The binder covers a mixed surface on the Bacillales DNA mismatch repair protein MutT, where strands bearing aromatic and aliphatic side chains meet loops and helices carrying several acidic ones.

The target sequence, which may be one domain of the protein: MEEWRGAAGVCINEKSELLMVLQGAPDERRTWSVPSGGKELNETFEDCCMREIEEETGYKTEIIKKMKVKKRKYEEYNISAEVHYFLVKIIGGTRSIQDPDQLIHGIAWKNVQEIKELELSFPEDREFLIECIMK

The starting design, a helical minibinder of 63 residues: MTEEERLLKSLVEILEDHFPDLSNEQFEIARSFVDEGESLTEEELKESLRVLSKYFKLIIFSR

Co-folded model of the target and the binder:
Amino acid sequence: MEEWRGAAGVCINEKSELLMVLQGAPDERRTWSVPSGGKELNETFEDCCMREIEEETGYKTEIIKKMKVKKRKYEEYNISAEVHYFLVKIIGGTRSIQDPDQLIHGIAWKNVQEIKELELSFPEDREFLIECIMK
Amino acid sequence: MTEEERLLKSLVEILEDHFPDLSNEQFEIARSFVDEGESLTEEELKESLRVLSKYFKLIIFSR
């Protein structure tokens, strides 16, 4: 079984809003997620997280702590995913989509009430993300 | 075959089996390696893996 490995960033501002991106392939439904992406072979999960956040949002970030590791098996496709979630803070940069593949279509700060109703790319994350904001 | 080349072959085969109509320039480059035996430069190999990885996130892991 092949293994996909990546990282995701949880960034919460002083208004208790979560940094999210609107993502989708061309002509596909667009959905919201925290910034995330696949790890390159020569980087750490932390480096992956910071790189993907900057690519997708333009913000430079610093890792605060590891939050969790999500592991999922996709038996139909004979592949599994391992995603490391990190709490981060913004230390620089400016809001800008720098994604060369045109798969990121928006950046927004979302509060808990919005997250309860949003169409999420990864609906299994909803409860975890709300907990991160409310803690 | 390097581990990166083995991984690229596996990912291309999954996409071909399940998403035969998916079209992308980098996917065609990856197919030339897998199906035709074409050599890829290190840069082409890394770019192919990068692009395919994003598509797996968006079309397989995303609901």
């Amino acid at each position: 079984m092949e293994e996909w490995r990546g990282a995701a960033g949880v960034c919460i501002n002083e208004k208790s809003e979560l940094l999210m991106v609107l993502q989708g392939a061309p002509d596909e439904r667009r959905t919201w997620s925290v910034p995330s992406g696949g790890k390159e072979l020569n980087e750490t999960f932390e480096d992956c997280c910071m790189r993907e956040i900057e690519e997708e949002t333009g913000y430079k970030t610093e890792i605060i702590k590891k939050m969790k590791v999500k592991k999922r098996k996709y038996e139909e496709y004979n592949i599994s995913a391992e995603v490391h979630y990190f709490l981060v803070k913004i230390i620089g940069g400016t809001r800008s989509i720098q994604d060369p593949d045109q798969l990121i279509h928006g950046i927004a700060w979302k509060n808990v009430q919005e997250i309860k109703e949003l169409e999420l790319s990864f609906p299994e994350d909803r409860e975890f993300l709300i907990e991160c904001i409310m803690k | 075959m390097t581990e990166e080349e083995r991984l690229l072959k596996s990912l291309v085969e999954i996409l071909e089996d399940h998403f035969p109509d998916l079209s992308n320039e980098q996917f065609e480059i990856a197919r030339s390696f897998v199906d035709e035996g074409e050599s890829l430069t290190e840069e082409e190999l890394k770019e192919s893996l990068r692009v395919l990885s994003k598509y797996f996130k968006l079309i397989i892991f995303s609901r």

All structures and effects on binding here are computed, so they are plausible estimates rather than measurements. Each candidate is made from the working design, the best so far, and its substitutions are carried forward only if it improves on that design. Substitutions always refer to the binder.

## Positions 7, 50 and 60

What happens with L7F in helix 1, R50Y in helix 3 and I60T in the tail? Predicted binding is far weaker. Originally, R50 forms a salt bridge with target D101, I60 rests against target Y74 and Y77, and L7 grazes target E2. The candidate cannot be placed reliably, so the lost charge, added bulk and more polar tail all remain suspects.

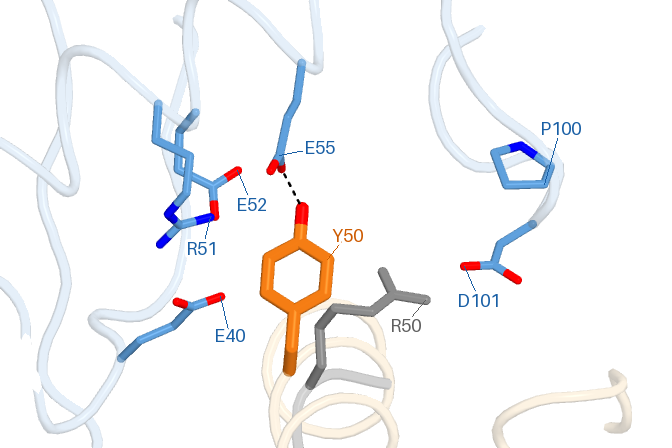
R50Y, with the old side chain gray, the new one orange and target residues, including E40 and D101, blue. These views use one predicted model apiece and draw its polar contacts as dashes; only those that persist from model to model count as bonds in the text.

## Reversing a charge

How does R50E fare alone? It is predicted to be deleterious. The salt bridge to target D101 disappears, and the glutamate sits near target E40. Repulsion in this acidic neighborhood is a likely cause.

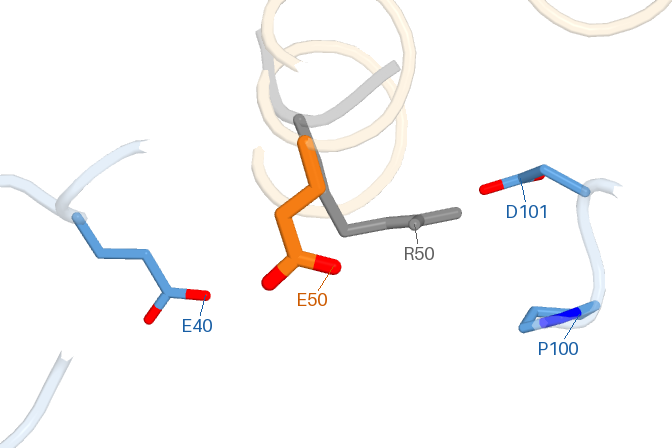
R50E with target E40, P100 and D101.

## Positions 11, 53 and 58

What comes of combining L11K in helix 1 with S53A and L58F in helix 3? The result is a large predicted loss. Beforehand, L11 brushes target I79, S53 hydrogen-bonds to target W4, and L58 lies against target Q23, G24 and L103. Alanine lacks serine's hydroxyl and lysine puts charge near a hydrophobic residue, but there is no dependable pose to show which matters.

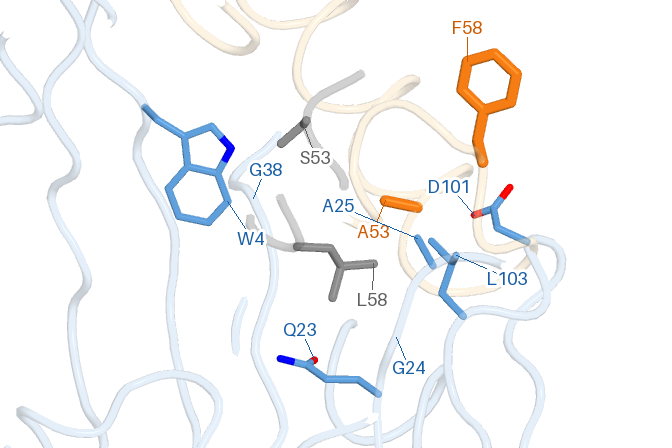
L58F and S53A overlaid on the earlier pose, with target W4, Q23 and L103.

## Positions 6, 57 and 61

Where do R6Q, K57H and F61Y lead? This candidate is far inferior by the score. Q6 still touches target E2 but lacks arginine's salt bridge. In helix 3, the shorter, mostly neutral H57 stays against target W4 and F122 while losing lysine's salt bridge to E56 and hydrogen bond to Q23. In the tail, Y61 leaves target W4 and I79 and bonds to the backbone of K70, K71, R72 and A81. The lost charge pairs may outweigh these additions.

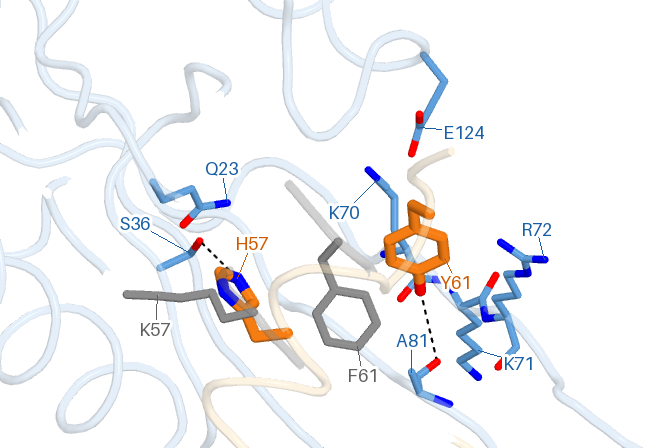
F61Y and K57H with target Q23, S36 and R72, the old binder overlaid on the new pose.

## Leucine in the tail

Does F61L make a difference? It is predicted to be about neutral. Phenylalanine contacts target W4, Y74, I79 and A81, whereas leucine meets K70 in a shifted pose. Binder L7 now reaches target I79, so the rearrangement may compensate. F61 stays.

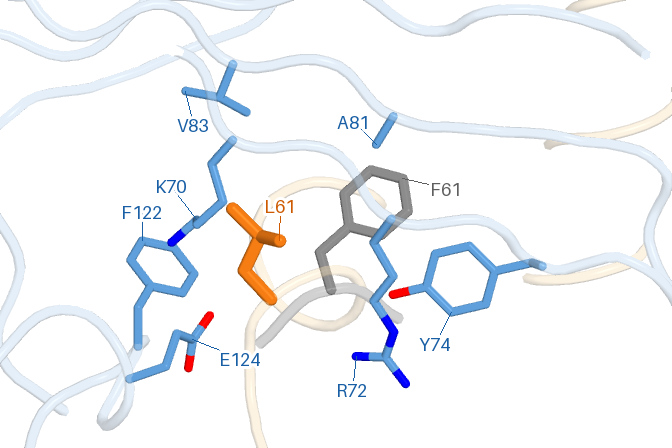
F61L with target K70, Y74 and A81.

## Alanine in helix 1

What does shortening a side chain with L11A do? Predicted affinity is lower. L11 only skims target I79, and alanine makes no steady contact; elsewhere, binder R63 loses target P123. These small changes do not clearly explain the result.

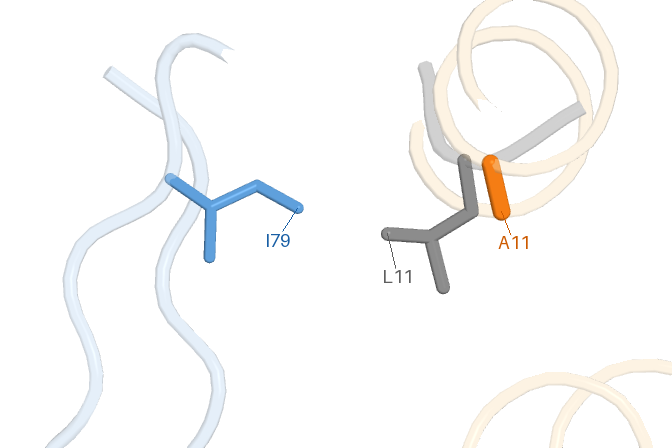
L11A with target I79.

## Positions 11, 50 and 61

How do L11K, R50K and F61Y behave together? They are predicted to be strongly deleterious. They alter the light contact with target I79, the salt bridge to D101 and the packing around W4, and no convincing bound arrangement emerges. L11K has appeared in another large loss, but neither candidate isolates it.

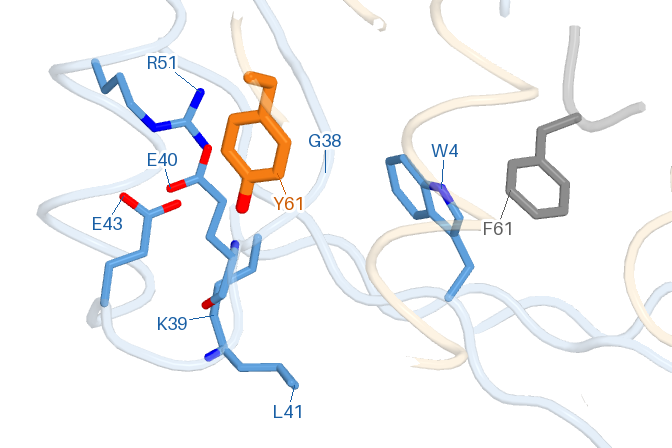
F61Y overlaid on the earlier pose, with target W4, E40 and L41.

## Along helix 3

What is the effect of S53I, Y55V and L58F? Predicted binding is about the same, so none is kept. I53 retains a backbone hydrogen bond to target W4 and trades the side-chain bond for packing against W4 and G38. V55 loses tyrosine's contact with target A25, while F58 keeps leucine's partners. In this combination, at least, the serine hydroxyl is dispensable and position 58 has room for a ring.

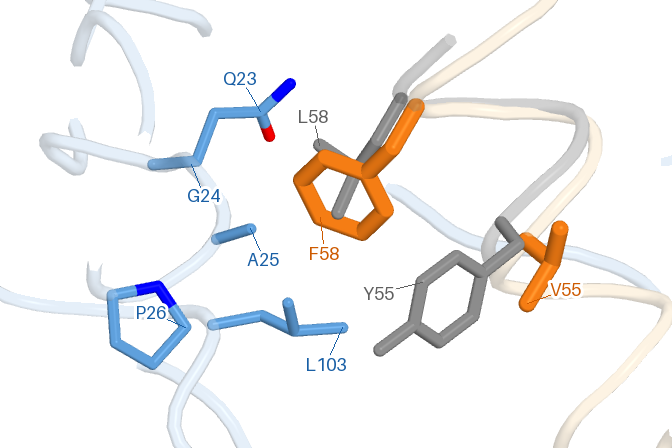
L58F and Y55V with target Q23, A25 and L103.

## Positions 54, 58 and 62

And if the substitutions are K54H, L58Y and S62I? Predicted affinity is much lower. K54 forms salt bridges with target E55, D99 and D101, whereas histidine offers a hydrogen bond to D101 and continued contact with L103. Y58 retains only target Q23, and I62 loses serine's bond to the backbone of target S121. Removing positive charge from the acidic cluster is a plausible contributor.

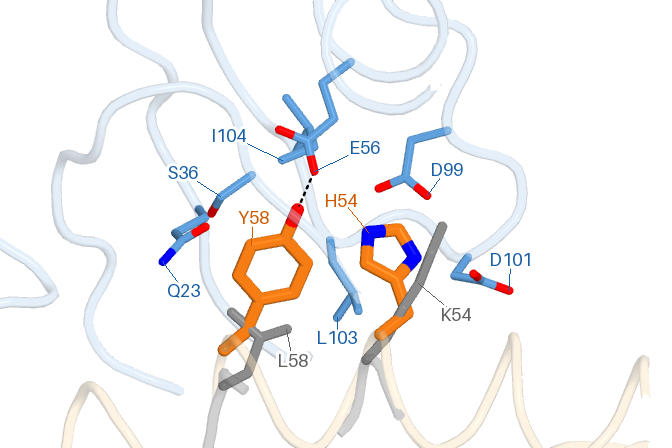
K54H and L58Y with target Q23, D99, D101 and L103.

## Positions 56, 58 and 60

How does the design respond to F56Y, L58M and I60Y, where helix 3 meets the tail? It is inferior by the score. In a shifted pose, both tyrosines contact target Y74 and A81, and M58 adds A25, but binder H18 and F19 leave target Y77. Broader packing at the substituted positions does not guarantee a better interface overall.

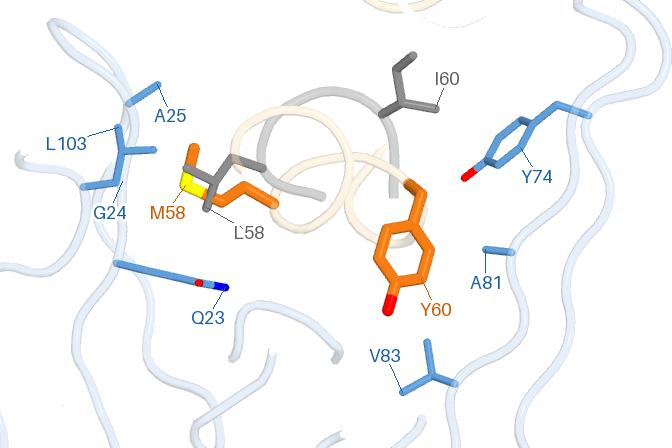
I60Y and L58M with target A25, Y74, A81 and V83.

## Exchanging basic residues

What follows from R6N, R50N and K57R? The predicted loss is large. The asparagines give up salt bridges to target E2 and D101, and the pose moves. R57 still hydrogen-bonds to target Q23 and S36 but no longer pairs with E56. Conserving a charge need not conserve its salt bridge, though the blame cannot be apportioned here.

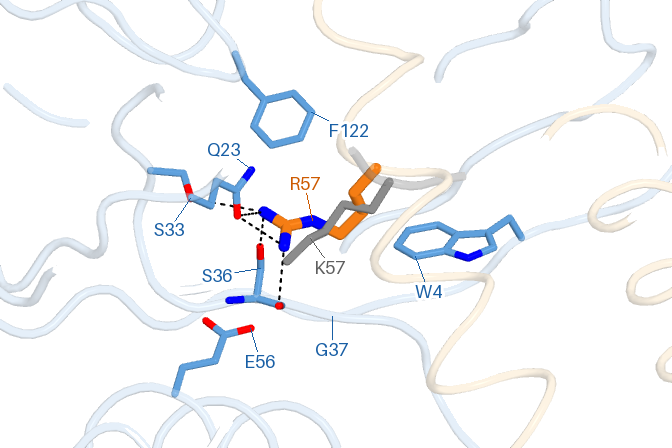
K57R with target W4, Q23, S36 and E56.

## An amide at position 4

Does E4Q, near the start of helix 1, matter? It is predicted to be beneficial, and the candidate becomes the working design. Glutamine has only a faint contact with target L41, against which glutamate packs. The pose shifts, bringing binder R6 against target E2, L7 against target I79, and S10 into a hydrogen bond with the backbone of target Y77. The gain may come from this reseating, or from carrying less negative charge toward an acidic target.

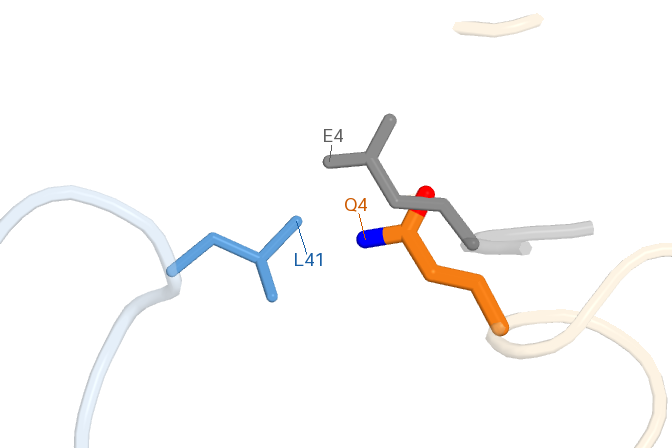
E4Q with target L41.

## Positions 4, 53 and 57

From this working design, what do Q4R, S53A and K57I bring? Predicted binding is much weaker. Q4 contributes little direct contact, but S53 hydrogen-bonds to target W4, and K57 engages target Q23, S36 and E56. Isoleucine cannot supply lysine's polar interactions, which is a reasonable suspicion, although the candidate has no trustworthy pose.

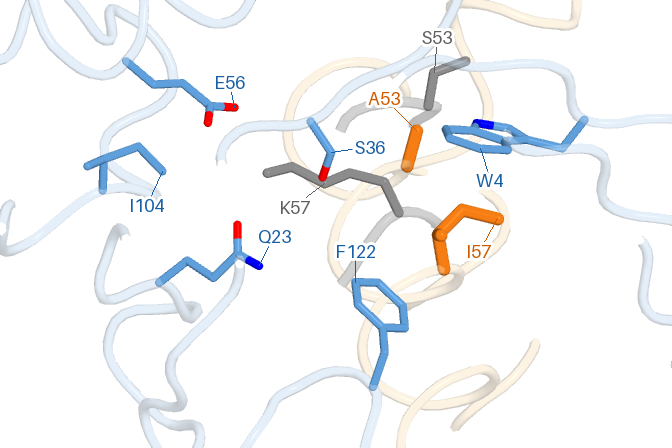
K57I and S53A with target W4, Q23, S36 and E56.

## Positions 13, 14 and 55

How about E13D and I14R in helix 1, with Y55L in helix 3? By the score, the combination is far inferior. In the working design, E13 leans on target Y77, I14 on Y74 and Y77, and Y55 on A25 and L103. Arginine may fit poorly where a compact hydrophobic group meets the rings, but the new placement is too uncertain to tell.

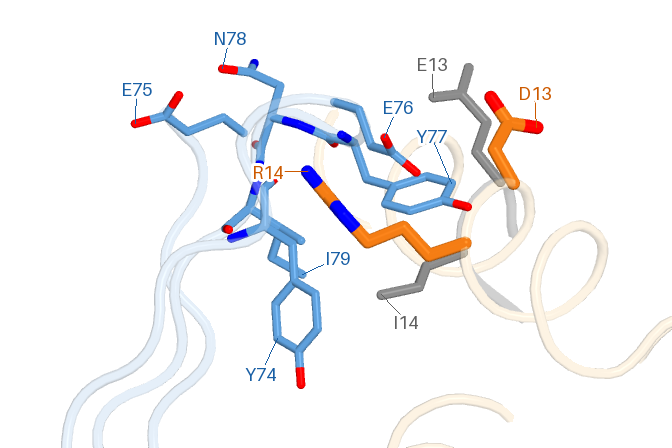
I14R and E13D overlaid on the earlier pose, with target Y74, Y77 and I79.

## Isoleucine at position 13

What does E13I do alone? Predicted affinity is essentially unchanged, and E13 stays. Either side chain lies against target Y77, suggesting that this contact needs no charge. Meanwhile, binder K54 exchanges its salt bridge to target D101 for one to E52.

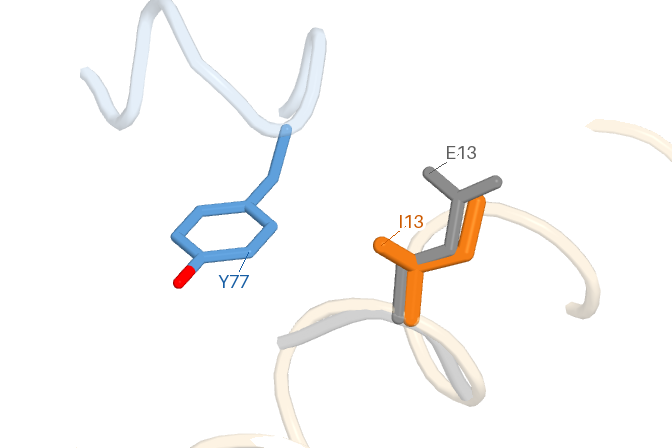
E13I with target Y77.

## Positions 6, 19 and 62

How do R6Y, F19V and S62Y compare with the working design? They bring a large predicted loss. Tyrosine cannot reproduce the salt bridge from R6 to target E2, and valine is smaller than the loop residue F19, which covers target A25 and E28. S62 hardly contacts the target beforehand. Without a reliable pose, the cause remains open.

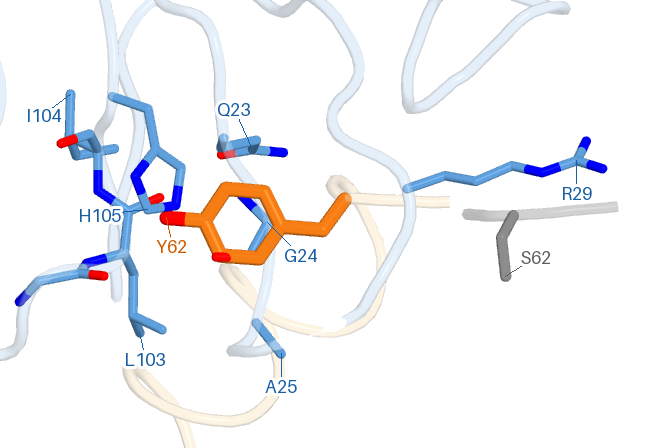
S62Y overlaid on the earlier pose, with target Q23, R29 and L103.

## Positions 14, 18 and 50

What results from I14L and H18Y in helix 1, together with R50K? Predicted binding is stronger, and all three join Q4 in the working design. L14 keeps target Y74 and Y77 and adds I79, while Y18 settles against Y77 where histidine has no steady contact. K50 loses the salt bridge to target D101 and only grazes E40. Better coverage of the target's tyrosines may explain the gain, though no substitution is isolated.

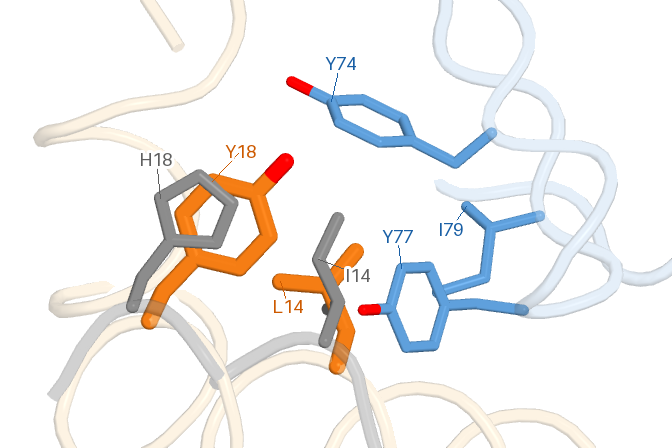
I14L and H18Y with target Y74, Y77 and I79.

## Isoleucine at position 17

How does D17I, also in helix 1, turn out? It is predicted to be deleterious, so D17 stays. Aspartate both touches and hydrogen-bonds to target Y77, whereas isoleucine only touches it. Binder L14 also loses target I79, and Y18 loses Y77, suggesting that the hydrogen bond helps organize the neighboring packing.

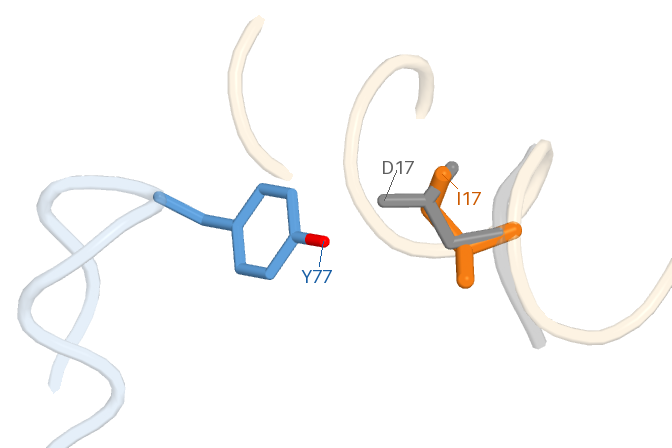
D17I with target Y77.

## What the predictions favor

The best design overall carries E4Q, I14L, H18Y and R50K, and is far superior to the start by the score: MTEQERLLKSLVELLEDYFPDLSNEQFEIARSFVDEGESLTEEELKESLKVLSKYFKLIIFSR

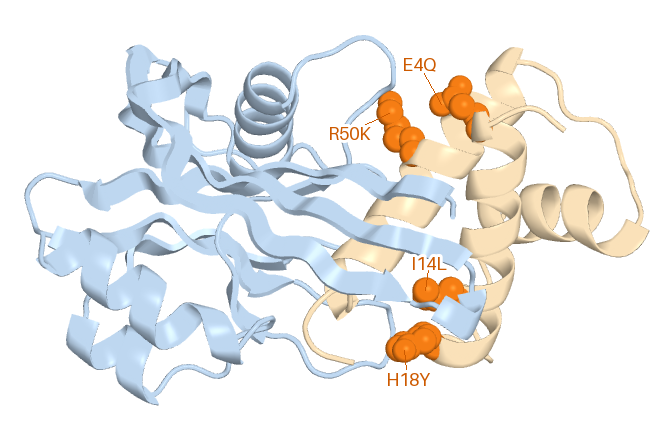
The whole final complex, with the target pale blue, the binder pale orange and side chains that differ from the start as orange spheres.

In this confidently modelled interface, the predictions favor hydrophobic side chains over target W4, Y74, Y77 and I79. Binder L7, L11, L14, Y18 and F56 provide that cover, with D17 adding a hydrogen bond to target Y77. Binder I60 and F61 extend the packing to target F122, while F19, Y55 and L58 cover the loops around target A25 and L103.

They also favor positive side chains that reach the target's acids: R6 for target E2, K54 for D99 and D101, and K57 for E56, with hydrogen bonds to Q23 and S36. Every candidate replacing one of these basic residues shows a large predicted loss, though always alongside other substitutions. At binder position 4, neutral glutamine is preferred to glutamate, while position 13 tolerates isoleucine and, in the starting design, position 61 tolerates leucine.

The clearest things to avoid, according to the predictions, are an acid at binder position 50, trimming L11 to alanine, and trading the hydrogen bond of D17 for hydrophobic contact alone.